# Substitutions in a minibinder against an ABC transporter ATPase

The target was an ABC transporter ATPase from Gammaproteobacteria, possibly one domain of the full protein.

Target sequence: MSLISMHGAWLSFSDAPLLDDTELHIEDNERVCLVGRNGAGKSTLMKILNREQGLDDGRIVYEQDLIVSRLQQDPPRNVAGTVYDFVAEGISEQAEYLKGYHEISHLVMTDPSEKNLNEMARLQELLDHHGLWQLESRITEVLEQLGLDADMELSALSGGWLRKAALGRALVSGPKVLLLDEPTNHLDIEAIDWLEGFLKTFNGTIIFISHDRSFIRNMATRIVDLDRGKLVTYPGDYDTYLLEKEENLRVEELQNAEFDRKLAQEEVWIRQGIKARRTRNEGRVRALKAMRNERSARREVMGSAKMQVEEASRSR

Starting binder sequence: SEEREKYRRAIEVILARIQRDEELLRTNPKYPDPDSKARKDLEYKIKKHKELAAELMEMLARA

A model of the two together, with the target as the first chain:
Amino acid sequence: MSLISMHGAWLSFSDAPLLDDTELHIEDNERVCLVGRNGAGKSTLMKILNREQGLDDGRIVYEQDLIVSRLQQDPPRNVAGTVYDFVAEGISEQAEYLKGYHEISHLVMTDPSEKNLNEMARLQELLDHHGLWQLESRITEVLEQLGLDADMELSALSGGWLRKAALGRALVSGPKVLLLDEPTNHLDIEAIDWLEGFLKTFNGTIIFISHDRSFIRNMATRIVDLDRGKLVTYPGDYDTYLLEKEENLRVEELQNAEFDRKLAQEEVWIRQGIKARRTRNEGRVRALKAMRNERSARREVMGSAKMQVEEASRSR
Amino acid sequence: SEEREKYRRAIEVILARIQRDEELLRTNPKYPDPDSKARKDLEYKIKKHKELAAELMEMLARA
Repeated sequence: MSLISMHGAWLSFSDAPLLDDTELHIEDNERVCLVGRNGAGKSTLMKILNREQGLDDGRIVYEQDLIVSRLQQDPPRNVAGTVYDFVAEGISEQAEYLKGYHEISHLVMTDPSEKNLNEMARLQELLDHHGLWQLESRITEVLEQLGLDADMELSALSGGWLRKAALGRALVSGPKVLLLDEPTNHLDIEAIDWLEGFLKTFNGTIIFISHDRSFIRNMATRIVDLDRGKLVTYPGDYDTYLLEKEENLRVEELQNAEFDRKLAQEEVWIRQGIKARRTRNEGRVRALKAMRNERSARREVMGSAKMQVEEASRSR
Repeated sequence: SEEREKYRRAIEVILARIQRDEELLRTNPKYPDPDSKARKDLEYKIKKHKELAAELMEMLARA
């Protein structure tokens, strides 16, 4: 059974829908690379899968009790607190109890006063009441897996270590599906190699967006292309996907050129037709109107991606 | 010293808690299933208290 099934999905923020009556099925133990031009809606699809964005029509069905987690952007460099504090926030509602317990446990080591012992006992009672001891164990395990020092200040971490901390925060909820939006950006080769090795050991499904061809080749088990509102699945062979997509776009271009030539011929006919102006051929006029409508509905391959690239360049 | 006495009292409190929880684990019929969440929570809690007691004993030895 699929972990996530999206049926008849439709979503639009503008004239052209980002999803146009399309399907997506996510299975267990996959590494799905989401590909498409900039502005095609890849990041929006990630938000939909993470339950952050709704559909305008259609439905999404999740396996019962499915936990989906998204790798958040690296934390702001001025965020106060320890690695433990940051990672614990991945458990959201009850993170304050866990952070408080961790903090008082350390304080008791240097100041075992009655006040501090009483506060520790209070926080332990809260962990007992809310059944949080296994979650505390989970945080510790995740930090060990990532080689993170629980007590290090976030402000002291380098960029690669901040990415590991963000990954820890995404992992502590125990997700079955992990969503990664450009996870290799701003990482050096060593950090990327580490990330690949770690993610291959992940017990579950990964859905990711990347421009790093080596990362895609090493990670993907399936490729899903988002183009002008449609999702198309390819096998995990990225080089084959690139060749097939290039050929499909070339064929489309030739078909569009042939259609445009035929439409231009009919436009000349209607303007110059002597008998057509007075005694209309209703069938040919209906066909011309249909061709005009078809042409106006055509979506440009280059437009949305071109606009996104220009906007990104200006923000630098 | 007063500092050493604080560590001794803290260790005593923690050890008493460990002993109580270990008795619960052994004798209370609420914990029959070794895989239950409640039992796993109690076992992990005991482990954490033992680690804390050991660390406090090291601090006492240095005081």

All structures and binding effects described here, however plausible, were computed and not measured.

Round 1. K6E+E55N+L56Q decreased predicted affinity relative to the starting design. In the binder's first helix, K6 had grazed target P112; E6 lay against that proline but brought a negative charge near target D111, a likely source of repulsion. In the second helix, N55 kept the contact E55 had made with target M109, while Q56 exchanged a nonpolar contact with M109 for a hydrogen bond to its backbone. Binder Y7 lost its own bond to that backbone, so the new one may have been merely a replacement. The starting design was kept.

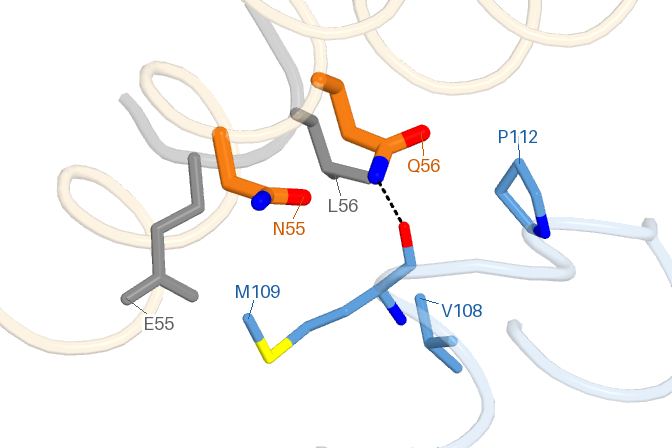
L56Q and E55N beside target V108, M109 and P112, with old side chains in gray, new ones in orange and target residues in blue. Only one of the repeated predictions is pictured each time, with dashes for its possible hydrogen bonds; a bond that most other predictions lack is treated as absent in the text.

Round 2. With E3L+Y7N+M59Y, predicted affinity decreased sharply, and the binder could not be placed reliably. Binder E3 had made no lasting contact, but Y7 had hydrogen-bonded to the backbone of target M109 and rested against P112, and binder M59 had touched M109. Asparagine has neither the reach nor the ring of tyrosine, so N7 was a plausible cause, though it was not tested alone.

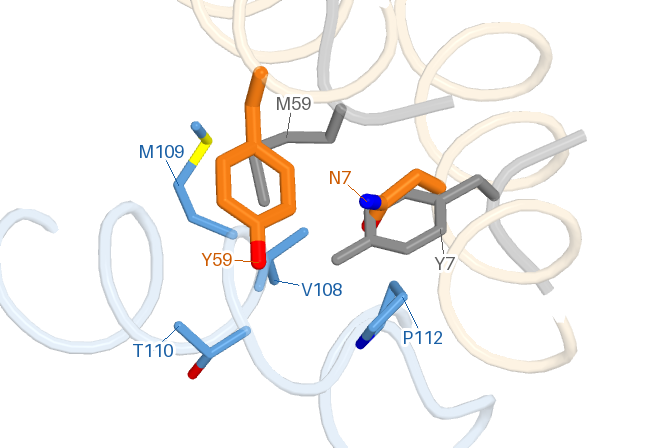
Y7N and M59Y near target V108, M109, T110 and P112.

Round 3. Y44L+K45E+L56F also produced a large decrease in predicted affinity, leaving no dependable model of the complex. On the binder's second helix, Y44 had lain against target W133, E136 and S137, and L56 against M109. Binder K45 had touched W133 and formed a salt bridge with target D128. Reversing its charge would set one carboxylate against another, which probably contributed to the loss.

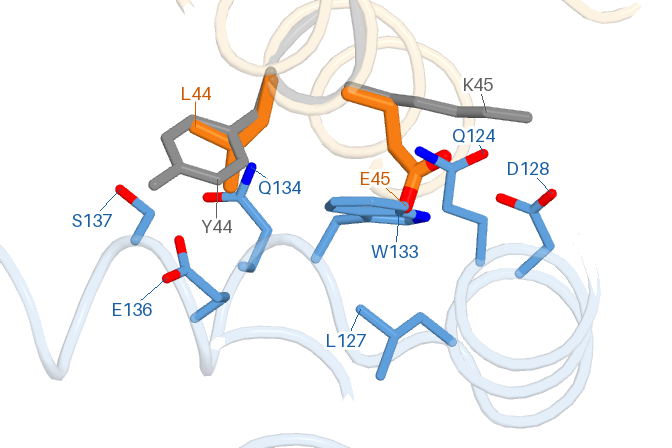
Y44L and K45E, with the variant laid onto the earlier design's pose, near target D128, W133, E136 and S137.

Round 4. After K6W+Y7W+D41T, predicted affinity decreased steeply and the binding position became uncertain. The tryptophans added bulk near target P112 and removed the hydroxyl of binder Y7. At the other end of the interface, binder D41 had met target W133 and hydrogen-bonded to the backbone of Q134. A carboxylate is well suited to accepting such bonds, and threonine may have been a poor substitute.

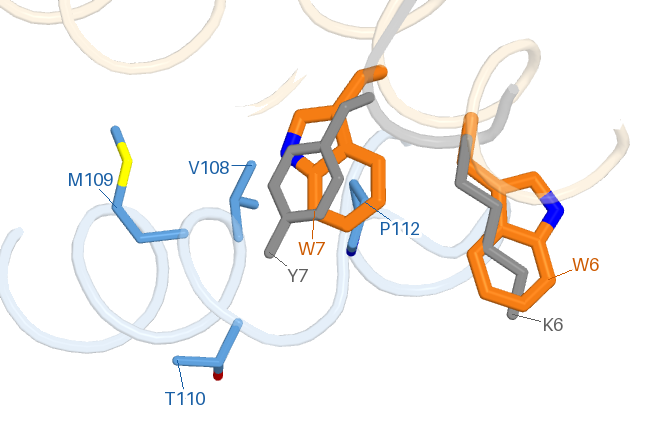
Y7W and K6W beside target V108, M109, T110 and P112.

Round 5. I14L+K37F+K45E decreased predicted affinity. Binder I14 had brushed target M120, and K37 had hydrogen-bonded to the backbone of target G131. The variant was modelled elsewhere on the target, with L14 against I189, F37 against E246 and V309, and E45 against R213 and R316. The move of E45 from an acidic partner to basic ones suggested that its charge did not suit the original site. The starting design remained the best so far.

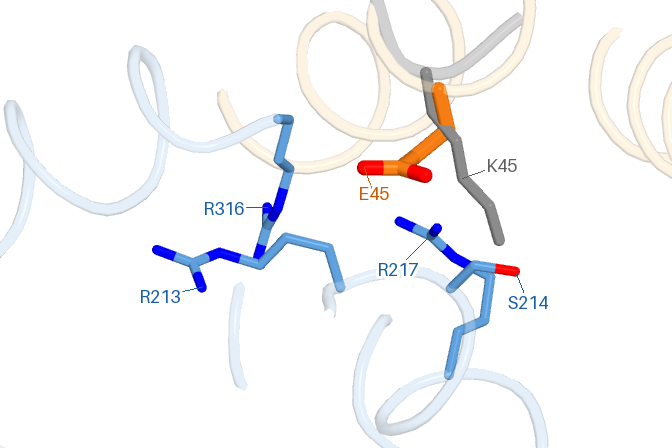
K45E, with the old binder laid onto the new pose, among target R213, S214, R217 and R316.

Round 6. Predicted affinity increased with K6Q+Y44I+H49N. Binder I44 gave up the tyrosine's hydrogen bond to target E136 and settled against W133, Q134 and S137. N49 preserved the hydrogen bond that H49 had made to target Q124, and Q6 stayed peripheral. Binder I14 also came to rest against target M120, and Y7 against M109. The compact, branched isoleucine may have let the helices seat better, although no substitution could be credited alone. This variant became the best design so far.

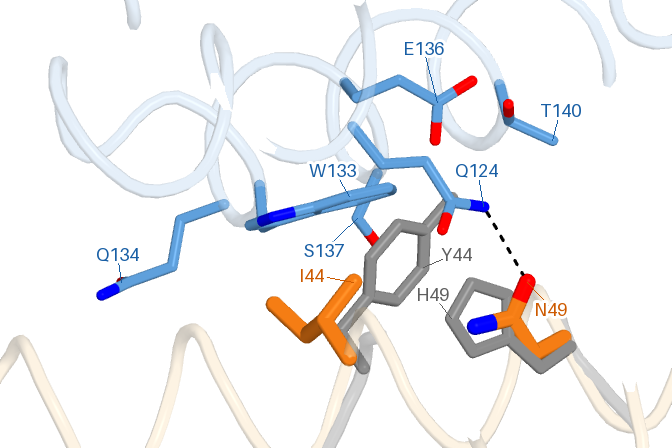
Y44I and H49N with target Q124, W133, Q134, E136 and S137.

Round 7. A10K+R17K+E55A brought a large decrease in predicted affinity, and no reliable placement emerged. Binder A10 had fitted against target L117, R17 against A121, and E55 against M109. A long, charged lysine where a methyl group had met a leucine could have crowded the interface, while alanine at position 55 offered less surface to M109. The variant was set aside.

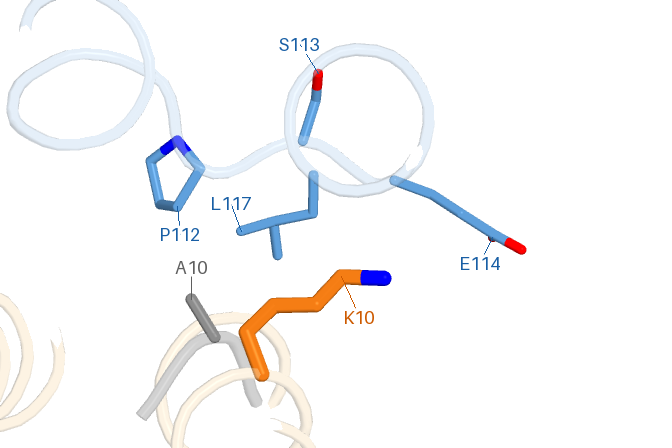
A10K near target P112, S113, E114 and L117.

Round 8. Q6L+K37Y+L56W left predicted affinity essentially unchanged. Binder L56 had touched target V108; W56 hydrogen-bonded to its backbone and spread across M109, P112 and L117. Y37 kept the lysine's hydrogen bonds and added contact with target G131 and Q134, while L6 remained marginal. However, binder Y7 lost its hold on M109, and I14 its contact with M120. Gains and losses apparently cancelled, and the round 6 design was retained.

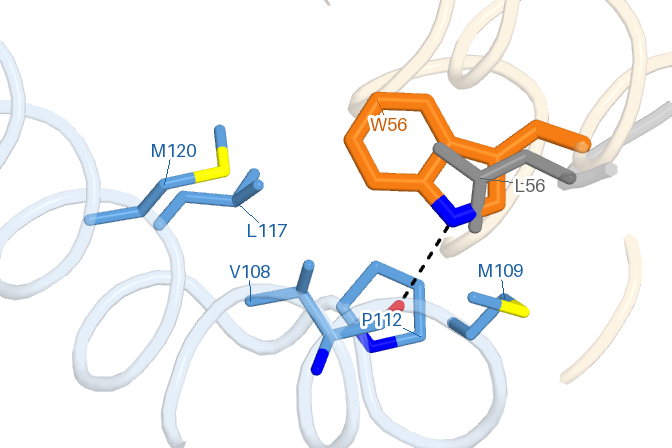
L56W among target V108, M109, P112, L117 and M120.

Round 9. A large decrease in predicted affinity followed Y7W+I14E+N49S. Binder W7 lay against target M109, T110 and P112 but lacked the tyrosine's backbone hydrogen bond. E14 traded the isoleucine's nonpolar contact with target M120 for a hydrogen bond to Q124. The shorter S49 no longer reached Q124 or held any other partner. Each substitution thus removed an existing interaction, and the replacements evidently did not compensate.

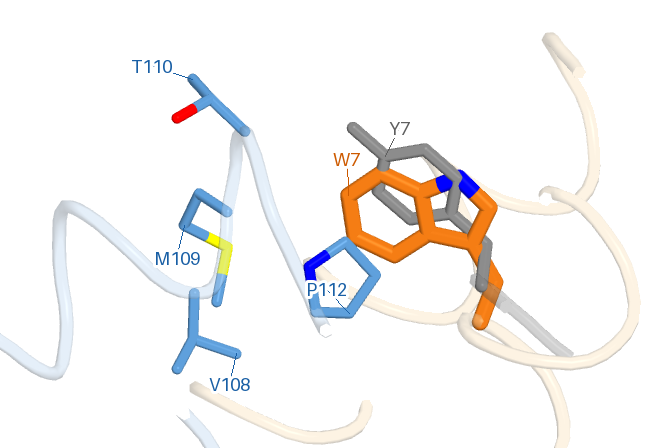
Y7W beside target V108, M109, T110 and P112.

Round 10. Q6N+K48R+M59R increased predicted affinity. Binder R48 kept the lysine's interactions: contact with target W133, a salt bridge to E136 and a hydrogen bond to T140. Where binder M59 had only skimmed target M109, R59 lay along it and hydrogen-bonded to its backbone. N6 stayed at the edge, and binder L52 gained contact with target V108. Arginine combines a long stem with a donor-rich tip, which may have suited both positions, though their contributions were not separated. These substitutions were carried forward in the best design so far.

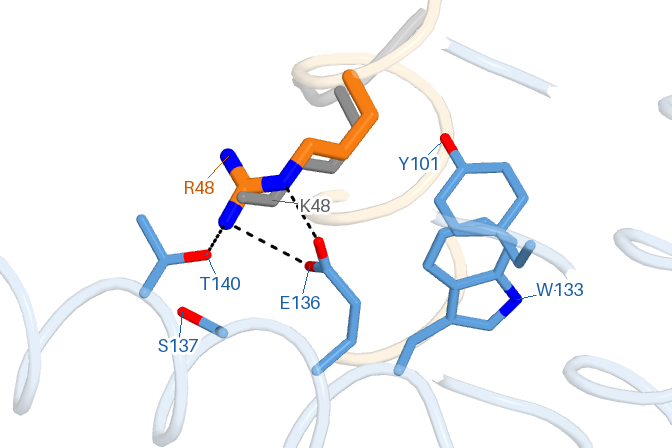
K48R with target Y101, W133, E136, S137 and T140.

Round 11. With K40Y+D41F+L56F, predicted affinity decreased greatly, and the model gave no trustworthy binding position. Binder K40 had rested against target Q134, and L56 against V108 and M109. D41 had sat close to target G131 and W133 while bonding to the backbone of Q134. A phenylalanine side chain cannot make that bond and may also have been too large for the space.

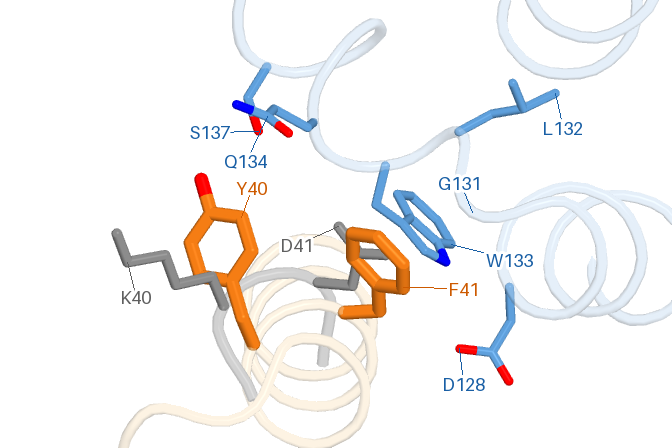
D41F and K40Y near target G131, L132, W133 and Q134.

Round 12. R17M+R48F+E55N decreased predicted affinity. Binder F48 still touched target W133 and E136, but the arginine's salt bridge to E136 and hydrogen bond to T140 were gone. M17, like R17, only grazed target A121 and Q124, and N55 maintained the contact with M109. The clearest change was therefore at position 48, suggesting that nonpolar contact there could not replace charge pairing and hydrogen bonding.

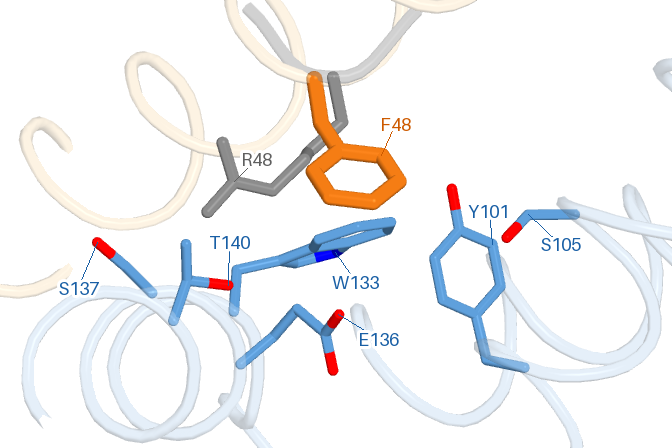
R48F with target W133, E136, S137 and T140.

Round 13. Predicted affinity decreased markedly with A10V+K45Q+R48M, and the complex could not be modelled with confidence. The neutral Q45 and M48 removed the binder charges that had paired with target D128 and E136, on either side of W133. V10 added bulk where alanine had met target L117. Losing the salt bridges was a likely explanation, though crowding at position 10 could not be excluded.

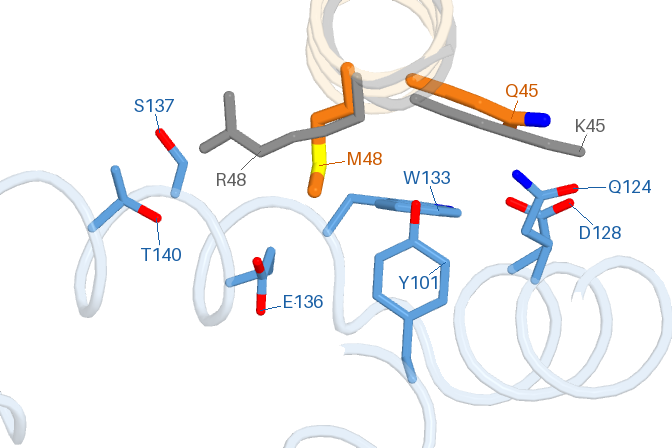
R48M and K45Q near target Q124, D128, W133, E136 and T140.

Round 14. R17E+K40M+K45T caused a large decrease in predicted affinity. Binder T45 hydrogen-bonded to target W133 but lost the lysine's salt bridge with D128 and its contact with Q124. M40 still touched target Q134, whereas E17 found no stable partner. The binder shifted, separating I14 from target M120 and breaking the bond from D41 to the Q134 backbone. This again suggested that K45 helped hold the helices in position.

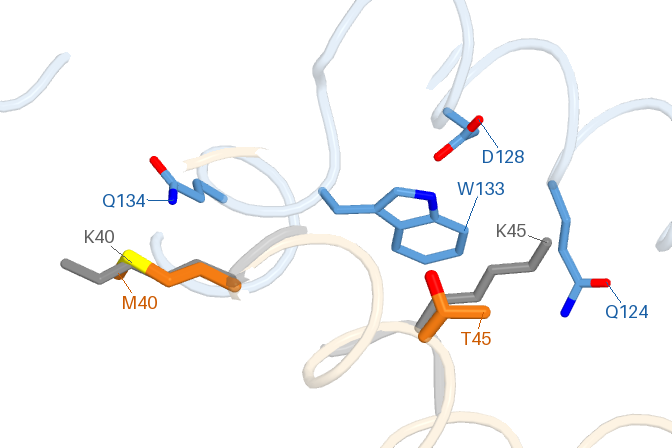
K45T and K40M with target Q124, D128, W133 and Q134.

Round 15. R17G+D41N+L56F decreased predicted affinity. Binder N41 kept the aspartate's contacts and added hydrogen bonds to target W133 and Q134, while F56 reached P112 as well as V108 and M109. However, G17 lost the arginine's light contact with target A121 and Q124, binder I14 and L52 parted from M120 and V108 respectively, and K37 lost its bond to G131. Glycine may also have destabilized the first helix. The variant was not kept.

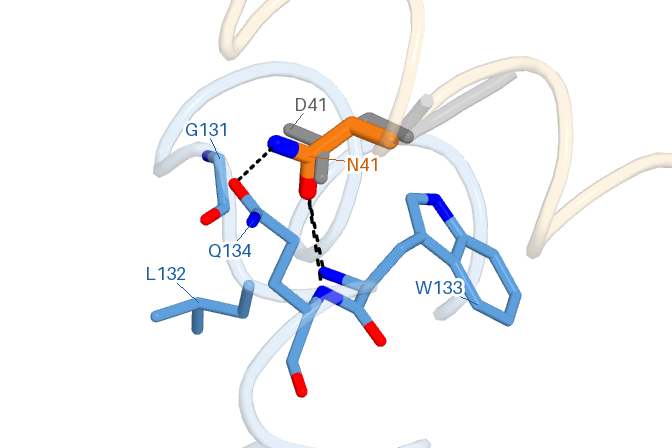
D41N beside target G131, L132, W133 and Q134.

The best design overall came from round 10. It differed from the start by K6N+Y44I+K48R+H49N+M59R, and had a confidently modelled interface and a large increase in predicted affinity.

Final binder sequence: SEERENYRRAIEVILARIQRDEELLRTNPKYPDPDSKARKDLEIKIKRNKELAAELMERLARA

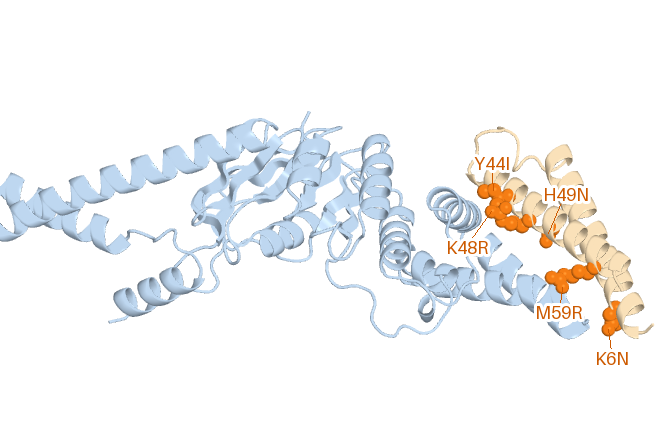
The whole final complex, with the target in pale blue, the binder in pale orange and the side chains that differ from the start as orange spheres.

Because substitutions were always made together, the preferences at single positions remained inferences. Around target W133, the predictions favored long, basic side chains at binder positions 45 and 48, paired with target D128 and E136. They also favored a compact nonpolar residue such as isoleucine at 44, a small hydrogen-bond acceptor at 41 for the Q134 backbone, and asparagine at 49 to reach Q124.

On the nonpolar patch formed by target V108, M109, P112, L117 and M120, the predictions favored alanine at binder position 10, isoleucine at 14 and leucines at 52 and 56. Tyrosine at 7 and arginine at 59 complemented these by bonding to the M109 backbone.

The predictions disfavored variants that neutralized or reversed the charge at 45 or 48, replaced Y7, enlarged A10, or placed an acid at 6 or 14. Larger aromatic residues at 56 could add contacts, but these came with losses elsewhere and no predicted gain in affinity.